# Mutational analysis of a minibinder against a phage protein

The target was a small phage protein, or possibly one domain of it. Its binding site was largely helical and combined nonpolar surfaces with charged side chains.

Target sequence: MQIDFNKLEKAMTIGIILCALRSKKKIKQYVGLERLPDLIQVLDELQMDTTFEDREEALISLINKLIDDLLEKDKE

Starting binder sequence: PSKAEREERIWLELLLKILQVLQRFTKTLISGFKAKLKATSSKTKRAANKGMIKGNKGFLKVIEEFIADVEAAL

Structure prediction before any mutation:
Amino acid sequence: MQIDFNKLEKAMTIGIILCALRSKKKIKQYVGLERLPDLIQVLDELQMDTTFEDREEALISLINKLIDDLLEKDKE
Amino acid sequence: PSKAEREERIWLELLLKILQVLQRFTKTLISGFKAKLKATSSKTKRAANKGMIKGNKGFLKVIEEFIADVEAAL
Repeated sequence: MQIDFNKLEKAMTIGIILCALRSKKKIKQYVGLERLPDLIQVLDELQMDTTFEDREEALISLINKLIDDLLEKDKE
Repeated sequence: PSKAEREERIWLELLLKILQVLQRFTKTLISGFKAKLKATSSKTKRAANKGMIKGNKGFLKVIEEFIADVEAAL
């Protein structure tokens, strides 16, 4: 069973990974130019459409979904 | 300008826009945790909020340094 991340959880994960890479060359190589306009639009919508509470909840949910999946707690 | 130089500028401008959205996102998180800190007297909850503020300020510094690097390349 695949874990299911919502848009906000995905956006936060992407932001964290981009900053961890912190390399113009690697980001250009891995992501490409064609997807960036769509990514920007989704991020702008999330910034406008989500509250602090939504973002705090997404951080907590993201971490717990990953831990639960890694430990396979939902297999039962 | 060469084709390679034009393409480099285009992707740098797009990357800058993404970083600026992340910057605004992180600033909002910091503001929210600061508000929670002011609203709570629990010693444990205050320490947790201070940690979130510190962590997000560190993340913000990385974002702003990356923005500066991209702006310097433009």

The 74-residue binder met the target with two helices. The first ran from target Lys28, past Ile40 and Leu43, to Phe52 and Glu56, while the second lay against target Cys19, Arg22 and Lys24. Nothing was assayed; all structures and effects on binding were computed. Each mutant was built on and compared with the template, the best design up to that point.

## 1. Leu12 to Arg, Phe25 to Glu and Phe33 to Met

This mutant was predicted to bind the target far less avidly than the starting template, which was retained. No reliable complex was obtained. In the template, binder Leu12 had touched target Lys24, Phe33 had met target Phe52 and Glu56, and Phe25 had sat among target Leu8, Met12, Leu46, Gln47 and Arg55. A carboxylate in that partly nonpolar pocket may have been costly, but the three effects could not be separated.

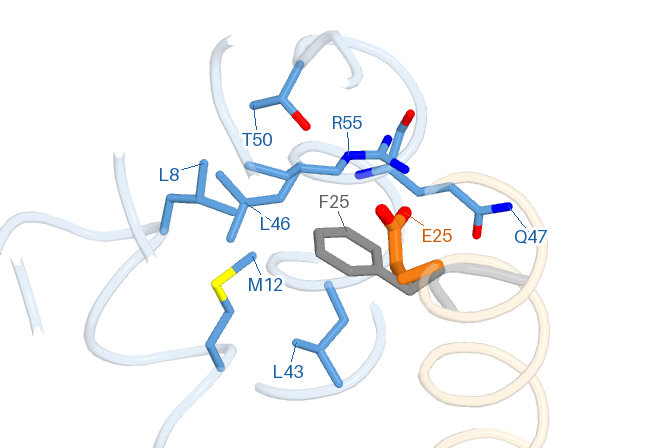
Binder Phe25 to Glu, overlaid on the template pose near target Leu8, Met12, Leu46 and Arg55, with the old side chain gray, the new one orange and target residues blue. Here and below, any dashes link polar atoms that lie close in one sampled model; the text counts only contacts that most of the models share.

## 2. Val21 to Ser and Leu22 to Tyr

Modelling of this pair indicated greatly improved binding, and the mutant became the template. Midway along the binder's first helix, Ser21 kept valine's contact with target Leu43. Binder Leu22 had reached only target Gly15, whereas tyrosine lay against Ala11, Ile14, Gly15 and Leu43 and hydrogen-bonded to the backbone of Ala11 and Gly15. Glycine leaves a hollow on a helix surface, which the ring plausibly filled, although serine may also have contributed. Elsewhere, binder Met52 and Val62 gained contacts with target Leu59 and Cys19, respectively.

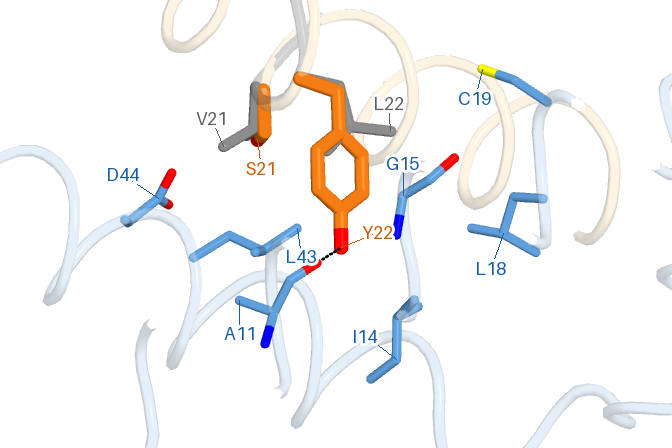
Binder Leu22 to Tyr and Val21 to Ser, with target Ala11, Ile14, Gly15 and Leu43.

## 3. Gly32 to Ile

With Ile32 installed, the design was expected to be a far inferior binder, and it was set aside. Binder Gly32, in the first helix, had only grazed target Phe52. The mutant could not be placed with confidence, so crowding of that ring by the branched side chain remained an inference.

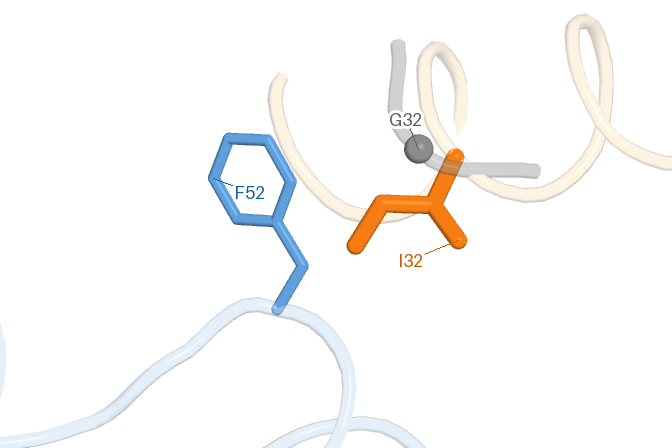
Binder Gly32 to Ile beside target Phe52.

## 4. Ile10 to Val and Leu29 to Arg

As a result of these mutations, predicted affinity fell sharply, and the template stood. No dependable pose emerged. Binder Ile10 had made marginal contact with target Leu33, while Leu29 had rested on target Phe52 and Arg55. Arginine would bring a positive charge close to target Arg55, making it the likelier cause, though this mutant did not isolate it.

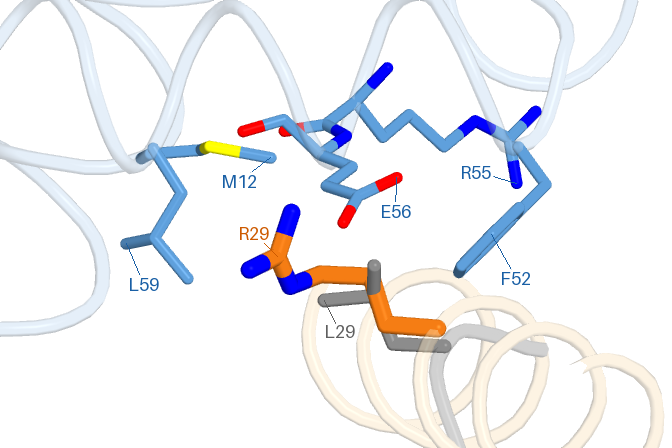
Binder Leu29 to Arg, overlaid on the template pose near target Phe52, Arg55 and Glu56.

## 5. Glu8 to Asp

The Asp8 mutant gave approximate parity in predicted affinity and was not adopted. Near the start of the binder's first helix, the shorter acid preserved the salt bridge to target Lys28, and binder Trp11 added a contact with target Gly32. Either side-chain length apparently served this ion pair.

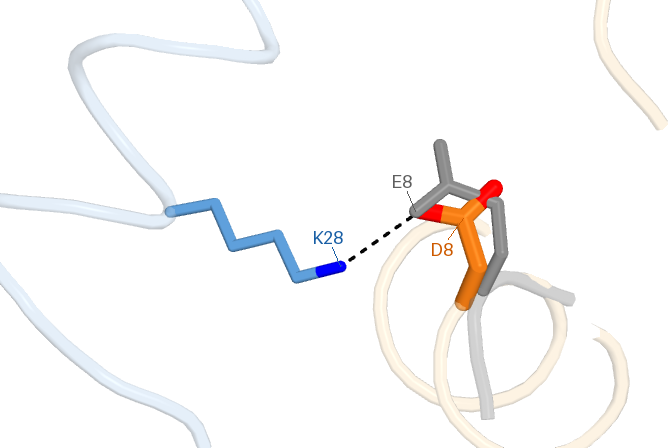
Binder Glu8 to Asp beside target Lys28.

## 6. Leu29 to Lys

In the model, the Lys29 mutant performed far worse than the template and was dropped. Leucine had contacted target Phe52 and Arg55, whereas lysine yielded no trustworthy complex. Together with mutant 4, this single change suggested that binder position 29 tolerated a long, positively charged side chain poorly, perhaps through charge burial or repulsion from target Arg55.

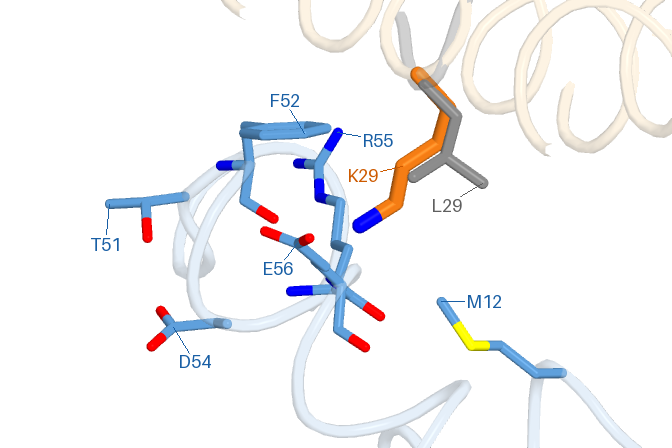
Binder Leu29 to Lys, overlaid on the template pose near target Met12, Phe52 and Arg55.

## 7. Phe66 to Ile

The Ile66 mutant was predicted to bind more avidly than the template and replaced it. On the binder's second helix, isoleucine kept the ring's contacts with target Arg22 and Ile27 but gave up Ser23. Binder Trp11 gained a hydrogen bond to the backbone of target Val31, Ile18 reached target Leu43, and Tyr22 reached target Leu18. Binder Leu12 and Val70 lost target Lys24, and Leu29 lost target Arg55. The smaller side chain may have let the helices settle more favorably.

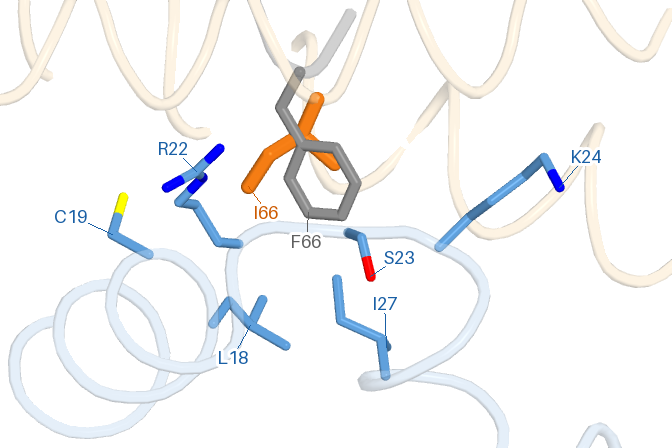
Binder Phe66 to Ile, with target Arg22, Ser23 and Ile27.

## 8. Glu8 to Trp, Tyr22 to Leu and Thr28 to Trp

Modelling of this combination indicated severely impaired binding, and the template was kept. The bound arrangement was uncertain. Binder Trp8 could not form the salt bridge to target Lys28, and Leu22 lacked the hydroxyl for bonding to the backbone of target Ala11 and Gly15. Binder Trp28 added bulk where threonine had only skimmed target Phe52 and Arg55. Any of these could have contributed.

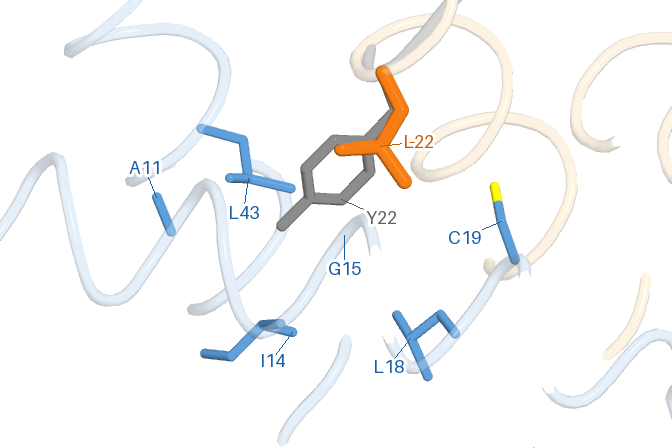
Binder Tyr22 to Leu, with target Ala11, Gly15, Leu18 and Leu43.

## 9. Glu8 to Asp, Ile18 to Val and Thr28 to Gly

With these three mutations installed, the design was expected to be a superior binder, and it became the template. Binder Asp8 held the salt bridge to target Lys28. Binder Val18 stayed against target Leu39 and Ile40 but no longer reached Leu36 or Leu43, and binder Gly28 retained only a glancing contact with target Phe52. The reduced contacts did not explain the gain. Since Asp8 alone had been neutral on an earlier template, the smaller residue at position 18 or 28, or both, was the likelier source.

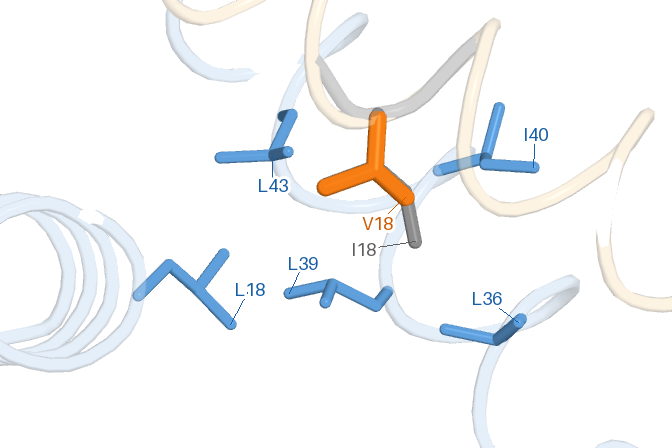
Binder Ile18 to Val, with target Leu36, Leu39, Ile40 and Leu43.

## 10. Leu14 to Asn and Tyr22 to Leu

As a result of this pair, computed affinity decreased steeply, and neither mutation was kept. Binder Asn14 lost target Pro37 and placed a polar amide against nonpolar Leu36 and Ile40. Binder Leu22 touched only target Gly15, giving up Ala11, Leu18, Leu43 and the backbone hydrogen bond to Ala11. Both changes plausibly hurt, and a new contact between binder Leu15 and target Lys24 did not compensate.

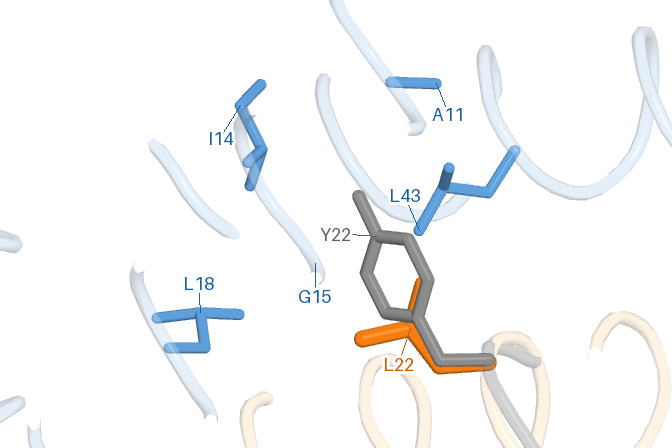
Binder Tyr22 to Leu, with target Ala11, Ile14, Gly15, Leu18 and Leu43.

## 11. Trp11 to Phe, Tyr22 to Phe and Phe33 to Ile

This mutant gave a loss in predicted affinity and was not adopted. Binder Phe11 still met target Ile27, Lys28, Leu33 and Leu36, but lost Lys24 and the hydrogen bond to Val31. Binder Phe22 kept tyrosine's packing and added target Ile14, but could not bond to Ala11. Binder Ile33 remained against target Phe52 and Glu56. Because most packing survived, the missing bonds to the target backbone offered a reasonable, though unisolated, explanation.

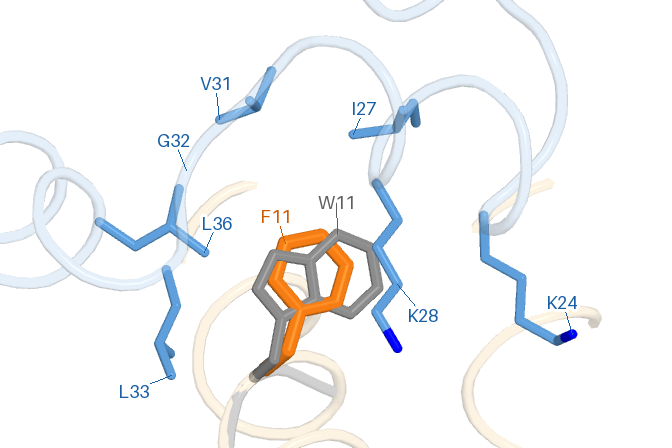
Binder Trp11 to Phe, with target Lys24, Ile27, Lys28, Val31 and Leu33.

## 12. Phe33 to Trp, Val62 to Ala and Val70 to Thr

Against the target, this mutant was predicted to perform worse than the template, which stood. Binder Trp33 kept target Phe52 and Glu56, reached Leu59 and hydrogen-bonded to Glu56. On the second helix, binder Ala62 kept target Cys19 but lost Arg22, while binder Thr70, like valine, scarcely met target Lys24. Lost packing at position 62 or a poor fit of the larger ring may have outweighed the additions.

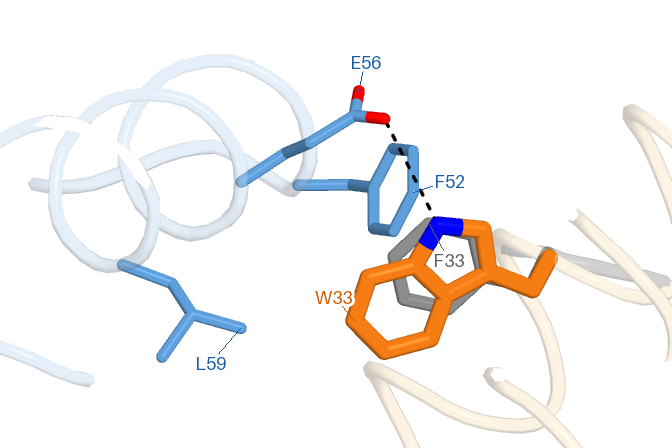
Binder Phe33 to Trp, with target Phe52, Glu56 and Leu59.

## 13. Ile66 to Trp

The Trp66 mutant was predicted to bind far less avidly than the template and was discarded. The indole added target Leu18 and Cys19 to the existing contacts with Arg22 and Ile27. However, binder Trp11 lost its hydrogen bond to target Val31, Leu15 lost target Ile27, and Tyr22 lost target Leu18. This undid part of the rearrangement in mutant 7, suggesting that a large ring here displaced the first helix.

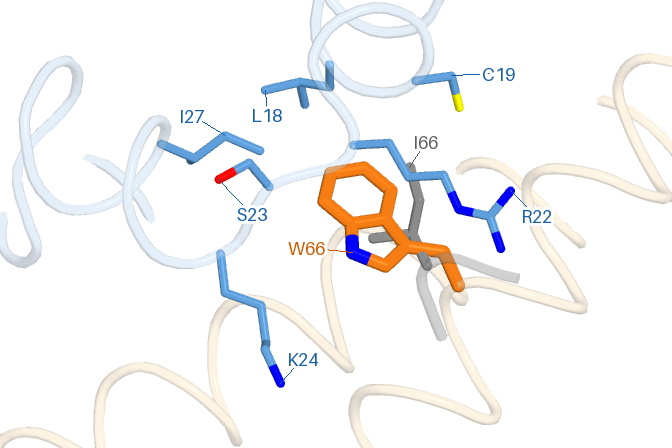
Binder Ile66 to Trp, with target Leu18, Cys19, Arg22 and Ile27.

## 14. Val18 to Leu, Phe33 to Ser and Asp69 to Met

Modelling of these mutations indicated strongly impaired binding, leaving the template unchanged. Binder Leu18 added target Leu36 and Leu43, but Ser33 hardly reached target Phe52 and Glu56. Binder Met69 lost aspartate's hydrogen bond to the backbone of target Lys24 and made only faint contact. Among other shifts, binder Ser21 bonded to target Asp44, while Tyr22 lost target Leu18. The losses at positions 33 and 69 were plausible causes, as was crowding at 18.

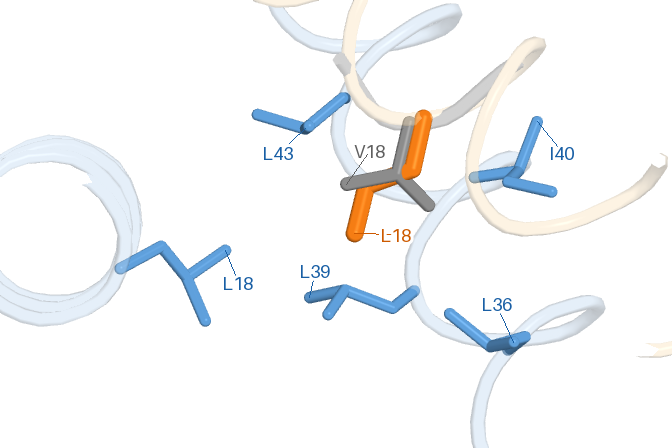
Binder Val18 to Leu, with target Leu36, Leu39, Ile40 and Leu43.

## 15. Phe25 to Leu

With Leu25 installed, the design was expected to be a roughly equivalent binder, and phenylalanine was retained. Leucine kept target Gln47 and Arg55 but lost Leu46. An aromatic ring therefore appeared dispensable at this first-helix position when another nonpolar side chain took its place.

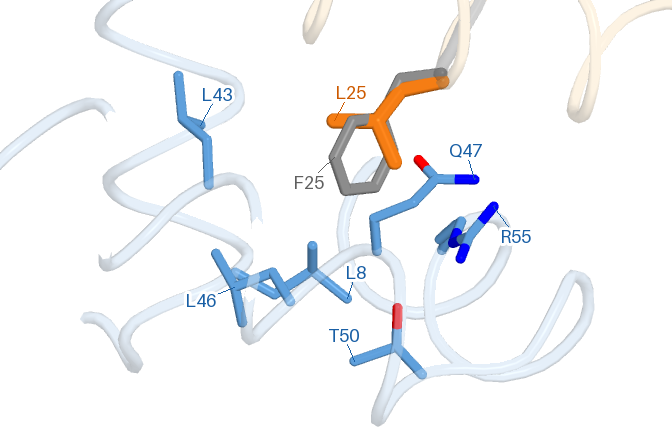
Binder Phe25 to Leu, with target Leu46, Gln47 and Arg55.

## 16. Phe25 to Trp, Ile66 to Met and Ala73 to Glu

As a result of these mutations, predicted affinity decreased, and none was carried forward. Binder Trp25 gained target Leu8, Ala11 and Met12 but lost Gln47. Binder Met66 exchanged target Ile27 for Cys19, and binder Glu73 formed a salt bridge with target Lys24. Meanwhile, binder Asp69 lost its bond to the backbone of that lysine, Leu15 lost target Ile27, and Tyr22 lost target Leu18. The new interactions may have displaced more useful ones.

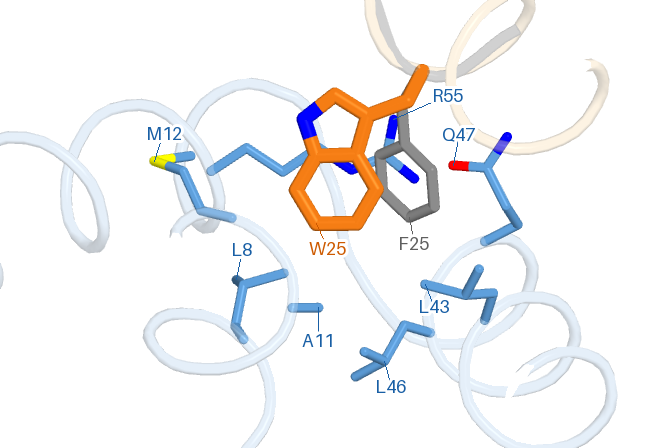
Binder Phe25 to Trp, with target Leu8, Ala11, Met12, Leu46 and Arg55.

## Final design and interface preferences

Mutant 9 ranked highest and was predicted to bind far better than the starting design. It carried Glu8 to Asp, Ile18 to Val, Val21 to Ser, Leu22 to Tyr, Thr28 to Gly and Phe66 to Ile, and its interface was modelled with confidence.

Final binder sequence: PSKAEREDRIWLELLLKVLQSYQRFTKGLISGFKAKLKATSSKTKRAANKGMIKGNKGFLKVIEEIIADVEAAL

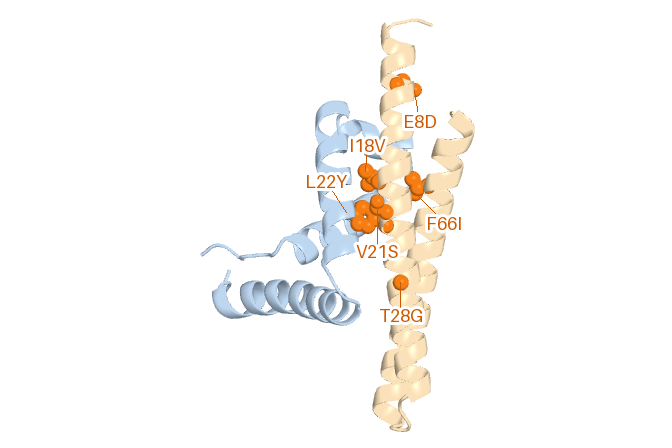
The final complex, with the target pale blue, the binder pale orange and side chains that differ from the start as orange spheres.

On the binder's first helix, the predictions favored rings that could both pack and hydrogen-bond to the target backbone: Trp11 at target Val31 and Tyr22 at target Ala11. Between them, nonpolar Leu14 and Val18 covered the surface around target Ile40, and further along, Phe33 met target Phe52. These preferences came from combined mutations and were correspondingly tentative. Single mutations supported either acid at position 8 opposite target Lys28, Phe or Leu at 25, Leu at 29 and Gly at 32.

On the second helix, the predictions favored compact, nonpolar Ile66 against target Arg22 and Ile27 and, less certainly, Val62 and the backbone-bonding Asp69. The clearest features to avoid were positive charge at binder position 29, branched bulk at 32 and a large ring at 66. Polar replacements at 14, 25 and 33 appeared only in mutants with much poorer predicted binding. Overall, the predictions favored preserving the fit of Trp11 and Tyr22 over adding contacts with larger side chains elsewhere.